Side-chain replacements in a nanobody against a chagasin-domain protein

The target is a proteinase inhibitor I42 chagasin domain-containing protein, or possibly one domain of it. The site lies mostly on strands and loops, where acidic side chains mix with hydrophobic ones.

Target sequence: MRVLQRACAAGAIAALFALGLTGCSGASEKVVEHTTSSVTLAPGESLVVDFGEVNATVGEEWVITNEPDPSVLEPGEQRSRYLGDDGETGAPSEVSYRFAPEGDGTTVIRFEYRFRGAVPEDAADQESAEITVTVK

Starting nanobody sequence: EVQLVESGGGVVQPGGSLRLSCAASGFPLTDAFMYWYRQAAGIERELIASIGRKPRKVYVDSVKGRFTISRDNSENTMYLQMNSLRAEDTGLYYCATFGRGGRDGREVWGQGTLVTVSS

Predicted structure:
């Protein structure tokens, strides 16, 4: 069930009821960790792939190495939220990628951890992610 | 309540070793990204090492090969093993976490533990 009621708590109740006014409804998001191997999206649901904390100051990044089939999902949009207080430098950011639904189907998205622009030399530091996404 | 408490700092000669501890309470370390920072006099705090969930360990160049970050989930404690210490390693060492249970992003710092490397 959509959470239409929470967004509507600030709005006029009669307006929501009378004309199907949905100004308080928004696209729902399904958040998964990057270690998830497969996921199914509900109709209209966007996918958010969470990479946790990433420190760009020391050269960490997660990049998309295989974008989804564009008939199924739109290309990924990176989101980043700095976790340090104002004036604090060198703190990590919370990093995720968002994929909006385009049409029904199944697609694979691949990601790669990089350090200073390259895959780490030590195998123990290497990481990749592969997620199979089904859109209904 | 989330708290971090560092210990293990002290005075050591160049080439010596110290092991720092960061005891966490109020959350399990298994799900947290954890960080060691150091602050020399007159300088901004700098990240020196981090440990992630799997656990990926990251080190800045100045400590790589000499310092080892680790985590003991049964003791809810993170460690920094510091070997081959140099005068430039002198400073106040802090542990930190910035995330708590998903996306809340609340930063928490310990009080710091002093490391002095002098001959």
């Amino acid at each position: 069930m959509r959470v239409l009621q929470r967004a509507c708590a600030a709005g006029a109740i009669a307006a929501l009821f009378a004309l199907g006014l949905t100004g308080c409804s928004g696209a729902s998001e399904k958040v998964v960790e990057h270690t998830t191997s497969s996921v199914t999206l509900a109709p209209g649901e966007s996918l958010v792939v969470d990479f946790g904390e990433v420190n760009a100051t020391v050269g960490e990044e997660w990049v998309i190495t295989n974008e989804p089939d564009p008939s199924v999902l739109e290309p990924g949009e990176q989101r980043s939220r700095y976790l340090g207080d104002d004036g604090e430098t060198g703190a990590p950011s919370e990093v995720s990628y968002r994929f909006a639904p385009e049409g029904d189907g199944t697609t694979v998205i691949r990601f790669e951890y990089r350090f200073r622009g390259a895959v780490p030399e030590d195998a123990a530091d290497q990481e990749s992610a592969e997620i199979t996404v089904t859109v209904k | 309540e989330v708290q971090l408490v560092e210990s293990g700092g002290g005075v050591v000669q160049p080439g010596g070793s110290l092991r720092l501890s960061c005891a966490a309470s109020g959350f399990p370390l298994t799900d947290a990204f954890m960080y060691w920072y150091r602050q020399a006099a007159g300088i901004e705090r700098e990240l020196i090492a981090s440990i992630g969930r799997k656990p990926r360990k990251v080190y800045v160049d100045s400590v790589k090969g000499r310092f080892t970050i680790s985590r003991d989930n049964s003791e809810n404690t993170m460690y920094l093993q510091m070997n081959s210490l140099r005068a430039e390693d002198t400073g106040l060492y802090y542990c930190a976490t910035f995330g708590r249970g998903g996306r809340d992003g609340r930063e928490v710092w310990g009080q710091g533990t002093l490391v002095t490397v002098s001959s």

All structures and binding effects here are computed predictions that only experiments could confirm. Numbering runs sequentially along each chain rather than by an antibody scheme. Each step replaces binder residues in the parent sequence, the best design so far, and the partners they touch belong to the target.

Step 1. In CDR3, Gly99 goes to His and Gly105 to Tyr. Gly99 makes a backbone hydrogen bond to target Glu53, while Gly105 has no stable partner. The variant ranks far worse and cannot be placed reliably. The loop may need glycine's small size or flexibility at either position.

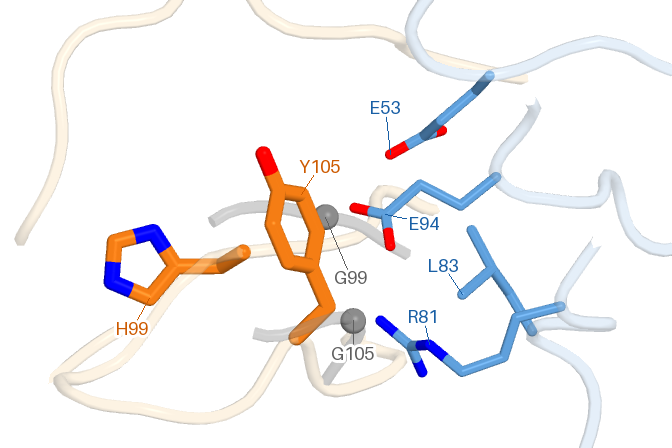
Gly99 to His and Gly105 to Tyr, overlaid on the parent pose, with old side chains gray, new ones orange and target Glu53, Arg81, Leu83 and Glu94 blue. Each close-up shows one of several predicted models, with close polar atoms joined by dashes; some don't hold up in repeat predictions, and the text doesn't count them.

Step 2. The replacements are Phe33 to Tyr in CDR1 and Glu107 to Arg in CDR3. Phe33 rests on target Gly52 and Glu53, and Glu107 lies against target Asp85. This design ranks better and becomes the parent sequence. Tyr33 keeps the same partners, while Arg107 forms a salt bridge with Asp85, touches Gly84 and hydrogen-bonds to the Leu83 backbone. Turning repulsion into attraction probably helps, though neither replacement is tested alone.

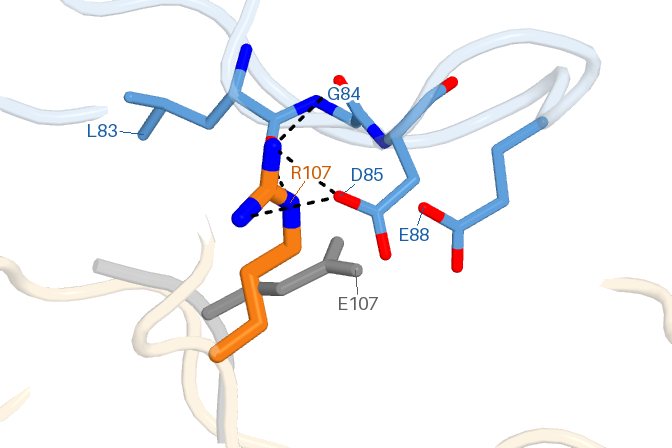
Glu107 to Arg beside target Leu83, Gly84, Asp85 and Glu88.

Step 3. Phe98 in CDR3, nestled against target Leu83, Ala91 and Pro92, goes to Tyr, as does Arg107, the partner of target Asp85. The modelled interaction gets much weaker. No dependable pose emerges, so the loss of arginine's charge is only a suspected cause.

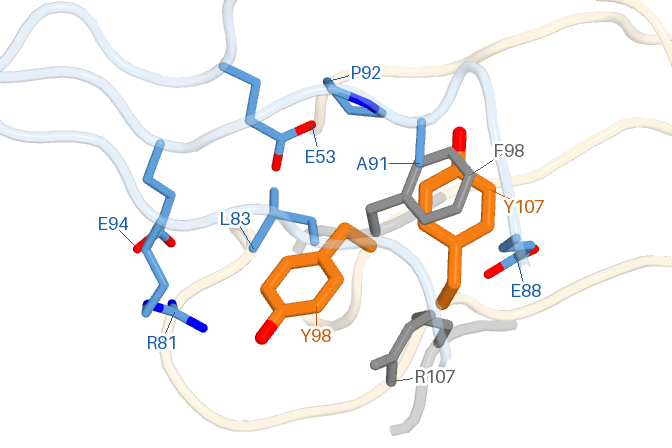
Phe98 to Tyr and Arg107 to Tyr, overlaid on the parent pose near target Leu83, Glu88 and Pro92.

Step 4. Tyr33 to His changes the ring covering target Gly52 and Glu53, and Arg100 to Lys changes a CDR3 residue without lasting contacts. The pair ranks worse. His33 retains only Glu53, which Lys100 just grazes. The smaller ring may cover this patch less well.

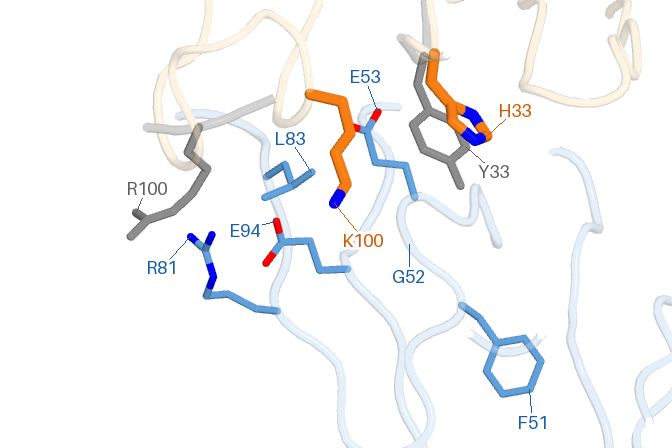
Tyr33 to His and Arg100 to Lys near target Gly52 and Glu53.

Step 5. Val58 in CDR2, touching target Glu60 and Phe115, goes to Ile, and Arg107, paired with target Asp85, goes to Tyr. The result ranks far worse. Ile58 keeps both contacts and adds the target's own Val58, while Tyr107 hydrogen-bonds to target Glu88. That neutral bond seems a poor substitute for the salt bridge.

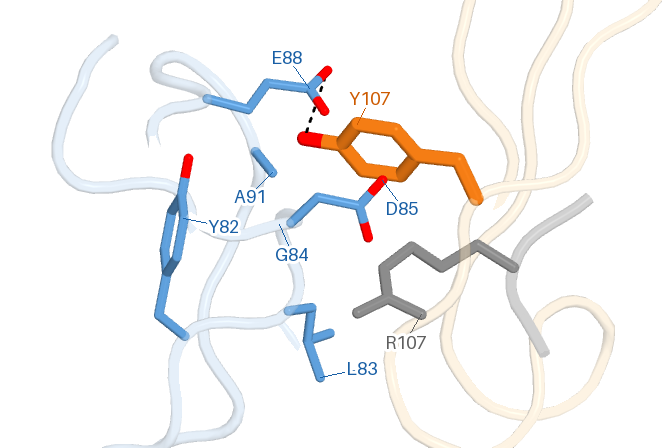
Arg107 to Tyr with target Leu83, Asp85 and Glu88.

Step 6. In CDR2, Arg56 goes to Ser and Val58 to Ala. Arg56 leans on target Tyr113 and pairs with Glu127, while Val58 meets Glu60 and Phe115. A much weaker modelled interaction follows, with no trustworthy pose. The shorter side chains probably give up both packing and charge pairing.

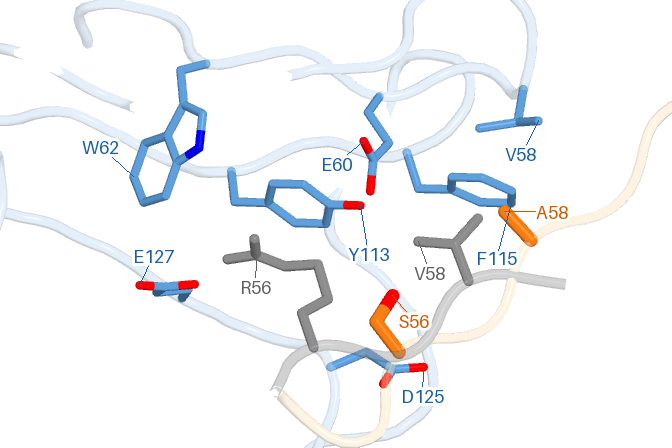
Arg56 to Ser and Val58 to Ala near target Glu60, Tyr113, Phe115 and Glu127.

Step 7. Arg53 to Asn and Arg56 to Phe alter the CDR2 partners of target Glu33 and Glu127, respectively. The design ranks far worse, and its placement is uncertain. Removing two positive charges plausibly reduces attraction to this acidic surface.

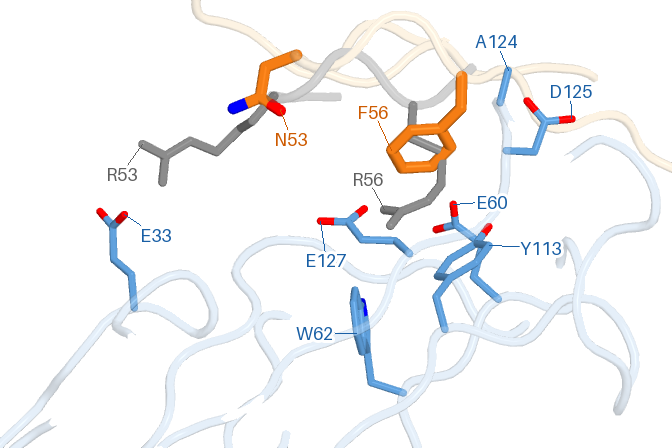
Arg53 to Asn and Arg56 to Phe with target Glu33, Tyr113 and Glu127.

Step 8. Arg53, bridging to target Glu33, goes to Lys, and Arg107, bridging to target Asp85, goes to Phe. This ranks far worse and yields no reliable complex. Since lysine preserves the charge at 53, suspicion falls more on position 107.

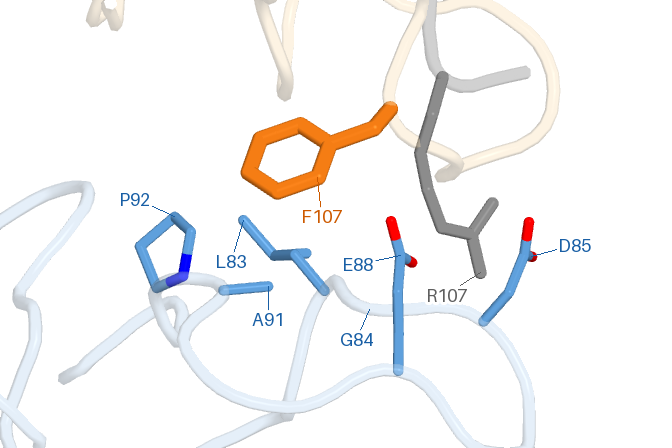
Arg107 to Phe, overlaid on the parent pose beside target Leu83, Asp85 and Glu88.

Step 9. Arg100, which has no regular partner, goes to Glu, and Arg107, beside target Asp85, goes to His. The modelled interaction weakens sharply. Glu100 remains unengaged, His107 hydrogen-bonds to target Glu88, and binder Arg53 and Lys54 lose their salt bridges. A more negative CDR3 may unsettle the wider interface.

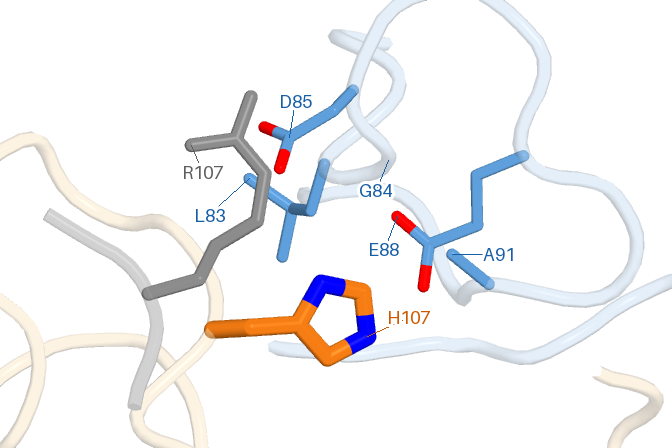
Arg107 to His near target Asp85 and Glu88.

Step 10. Leu29 to Ile changes a CDR1 residue without steady contacts, and Lys54 to Glu changes a CDR2 salt-bridge partner of target Glu127. The variant ranks worse. Ile29 stays unengaged, while Glu54 faces a like charge. That repulsion may outweigh a new bridge from binder Arg100 to target Asp50.

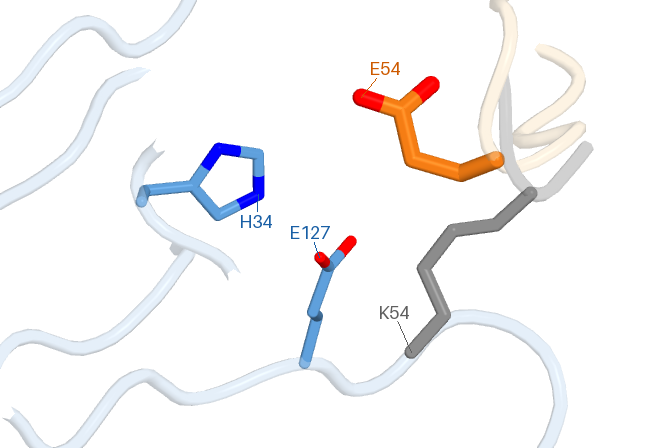
Lys54 to Glu beside target His34 and Glu127.

Step 11. Arg56, against target Tyr113 and Glu127, goes to Gln, and Phe98, against target Leu83, Ala91 and Pro92, goes to Trp. Together they rank far worse. With no credible pose, lost charge and crowding by the larger ring both remain possible explanations.

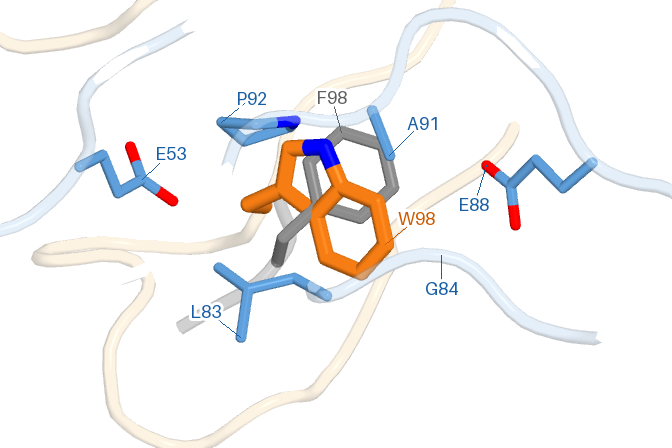
Phe98 to Trp among target Leu83, Ala91 and Pro92.

Step 12. Lys57 in CDR2, brushing target Asp125, goes to Asn, and Arg107, paired with target Asp85, goes to Ser. The modelled interaction gets weaker. Asn57 still only brushes Asp125, and Ser107 hydrogen-bonds to Asp85 and Glu88. A small polar residue apparently does part of arginine's job, although CDR2 contacts also rearrange.

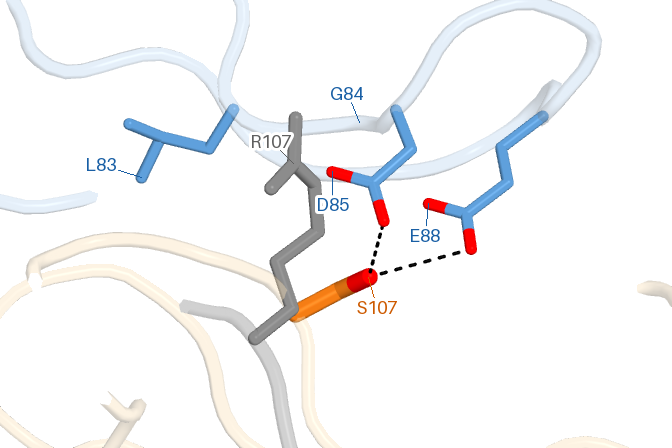
Arg107 to Ser with target Asp85 and Glu88.

Step 13. Arg56 to Leu changes the partner of target Tyr113 and Glu127, and Phe98 to Arg changes the ring on target Leu83, Ala91 and Pro92. The design ranks far worse, with no settled pose. Both look chemically mismatched, putting a hydrocarbon beside an acid and a charge on a hydrophobic patch.

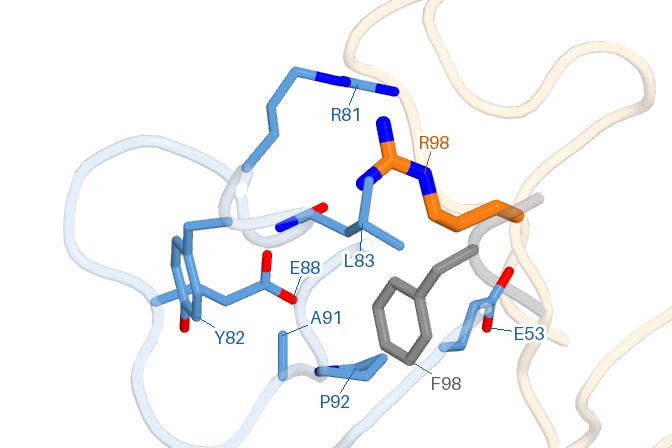
Phe98 to Arg, overlaid on the parent pose near target Leu83, Ala91 and Pro92.

Step 14. Arg53, paired with target Glu33, goes to Glu, and Phe98, on that same hydrophobic patch, goes to Tyr. The ranking is essentially unchanged, and the parent sequence stays. Tyr98 preserves the packing, while binder Glu53 faces a like charge. Binder Arg100 gains a bridge to target Asp50, but binder Tyr37 and Arg107 lose hydrogen bonds. Gains and losses may cancel.

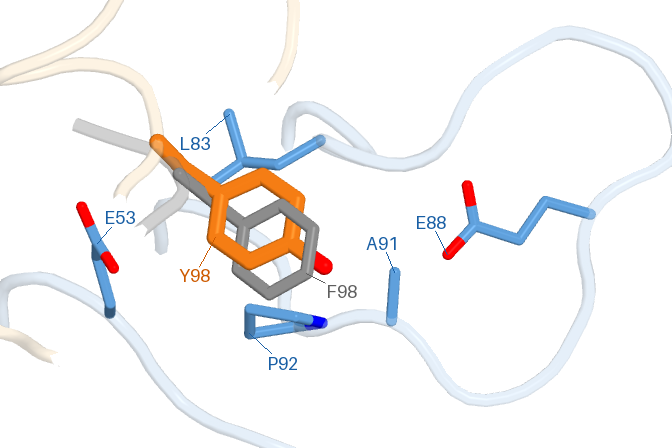
Phe98 to Tyr beside target Leu83, Glu88, Ala91 and Pro92.

Step 15. Val58, touching target Glu60 and Phe115, goes to Arg, and Phe98, touching target Leu83, Ala91 and Pro92, goes to Tyr. The modelled interaction gets stronger, and this becomes the parent sequence. Both keep their packing. Arg58 also reaches target Val58, hydrogen-bonds to Tyr113 and bridges to Asp125, while Tyr98 hydrogen-bonds to target Glu88. The pose shifts, giving framework Arg45 a backbone hydrogen bond with target Gly87 but costing binder Lys54 its salt bridge and Tyr37 its hydrogen bond. Adding polar bonds to existing packing probably explains the pair's gain.

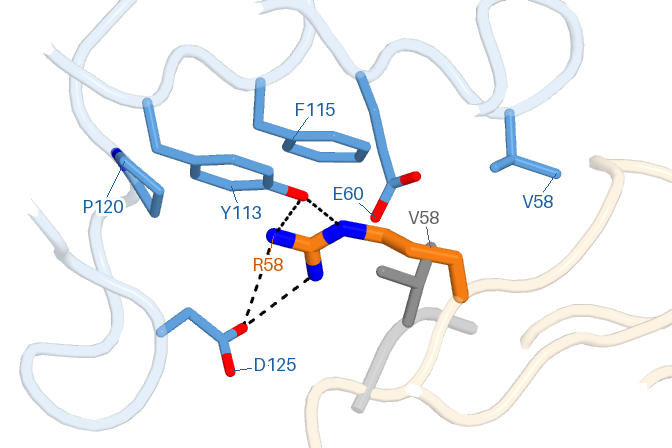
Val58 to Arg among target Glu60, Tyr113, Phe115 and Asp125.

Step 16. Tyr33, over target Gly52 and Glu53, goes to Arg, and Tyr98, spanning the hydrophobic patch and target Glu88, goes to Leu. This ranks worse. Arg33 bonds to the Glu53 backbone and bridges to Glu60, but Leu98 retains only Pro92. The new polar contacts seemingly cannot make up for the missing rings.

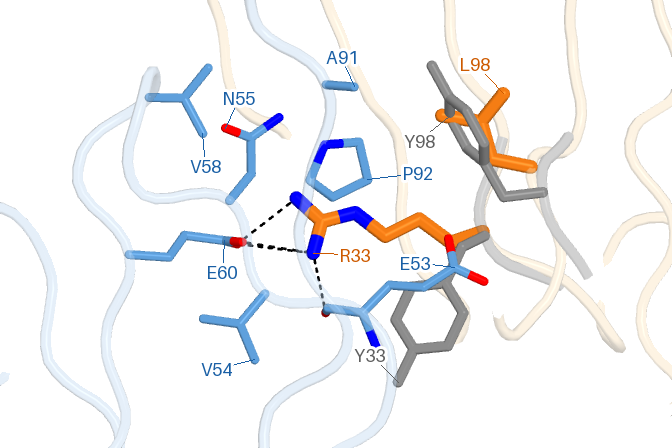
Tyr33 to Arg and Tyr98 to Leu near target Glu53, Glu60 and Pro92.

Step 17. In CDR2, Lys54, resting on target Glu127, goes to Tyr, and Tyr59, skimming target Val58, goes to Leu. The modelled interaction gets much weaker. Neither new residue holds a contact, and framework Glu44 and Arg45 lose contacts with target Gly87, Glu88 and Thr89. The old residues may help orient the binder.

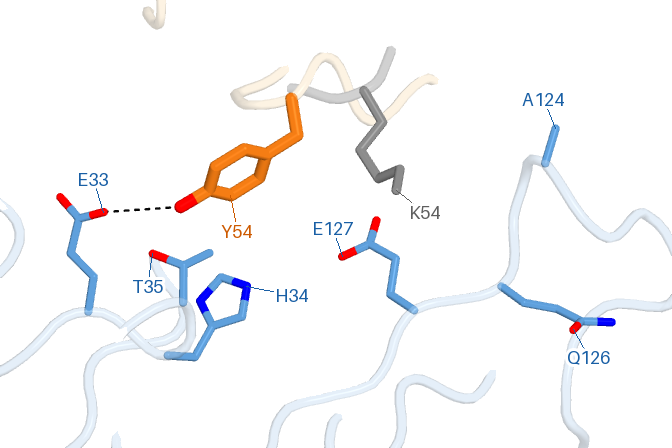
Lys54 to Tyr near target Glu33, Thr35 and Glu127.

The best design comes from step 15. It carries Phe33 to Tyr, Val58 to Arg, Phe98 to Tyr and Glu107 to Arg, ranks far better than the start, and has a confidently predicted interface.

Final sequence: EVQLVESGGGVVQPGGSLRLSCAASGFPLTDAYMYWYRQAAGIERELIASIGRKPRKRYVDSVKGRFTISRDNSENTMYLQMNSLRAEDTGLYYCATYGRGGRDGRRVWGQGTLVTVSS

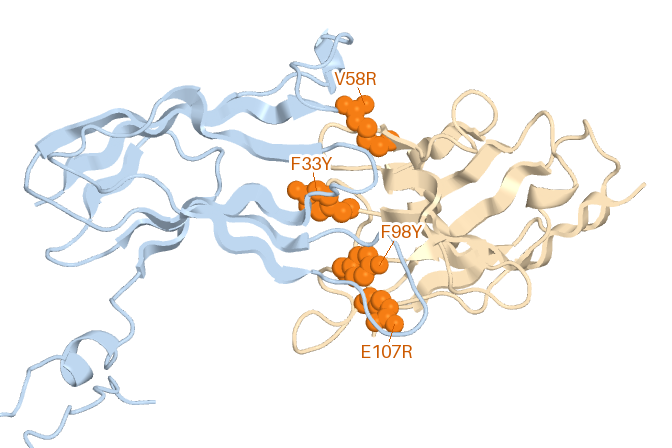
The final complex, with the target pale blue, the binder pale orange and side chains differing from the start as orange spheres.

The predictions favor a binder that meets this target's acids with long, positive side chains: Arg107 for Asp85 and Glu88, Arg58 for Asp125, and Arg56 and Lys54 near Glu127. They also favor tyrosine at binder position 33, over target Gly52 and Glu53, and at 98, where it covers target Leu83, Ala91 and Pro92 while reaching Glu88. Binder Tyr35 bonds to target Glu53, and framework Arg45 and Leu47 hold the target loop around Thr89.

Because replacements come in pairs, individual effects remain inferences. Still, the predictions argue against removing the positive charge at binder positions 54, 56 or 107, placing Trp, Arg or Leu at 98, or enlarging Gly99 and Gly105 together. Charge appears to count most where it has a well-placed partner, with binder position 53 more forgiving than the others.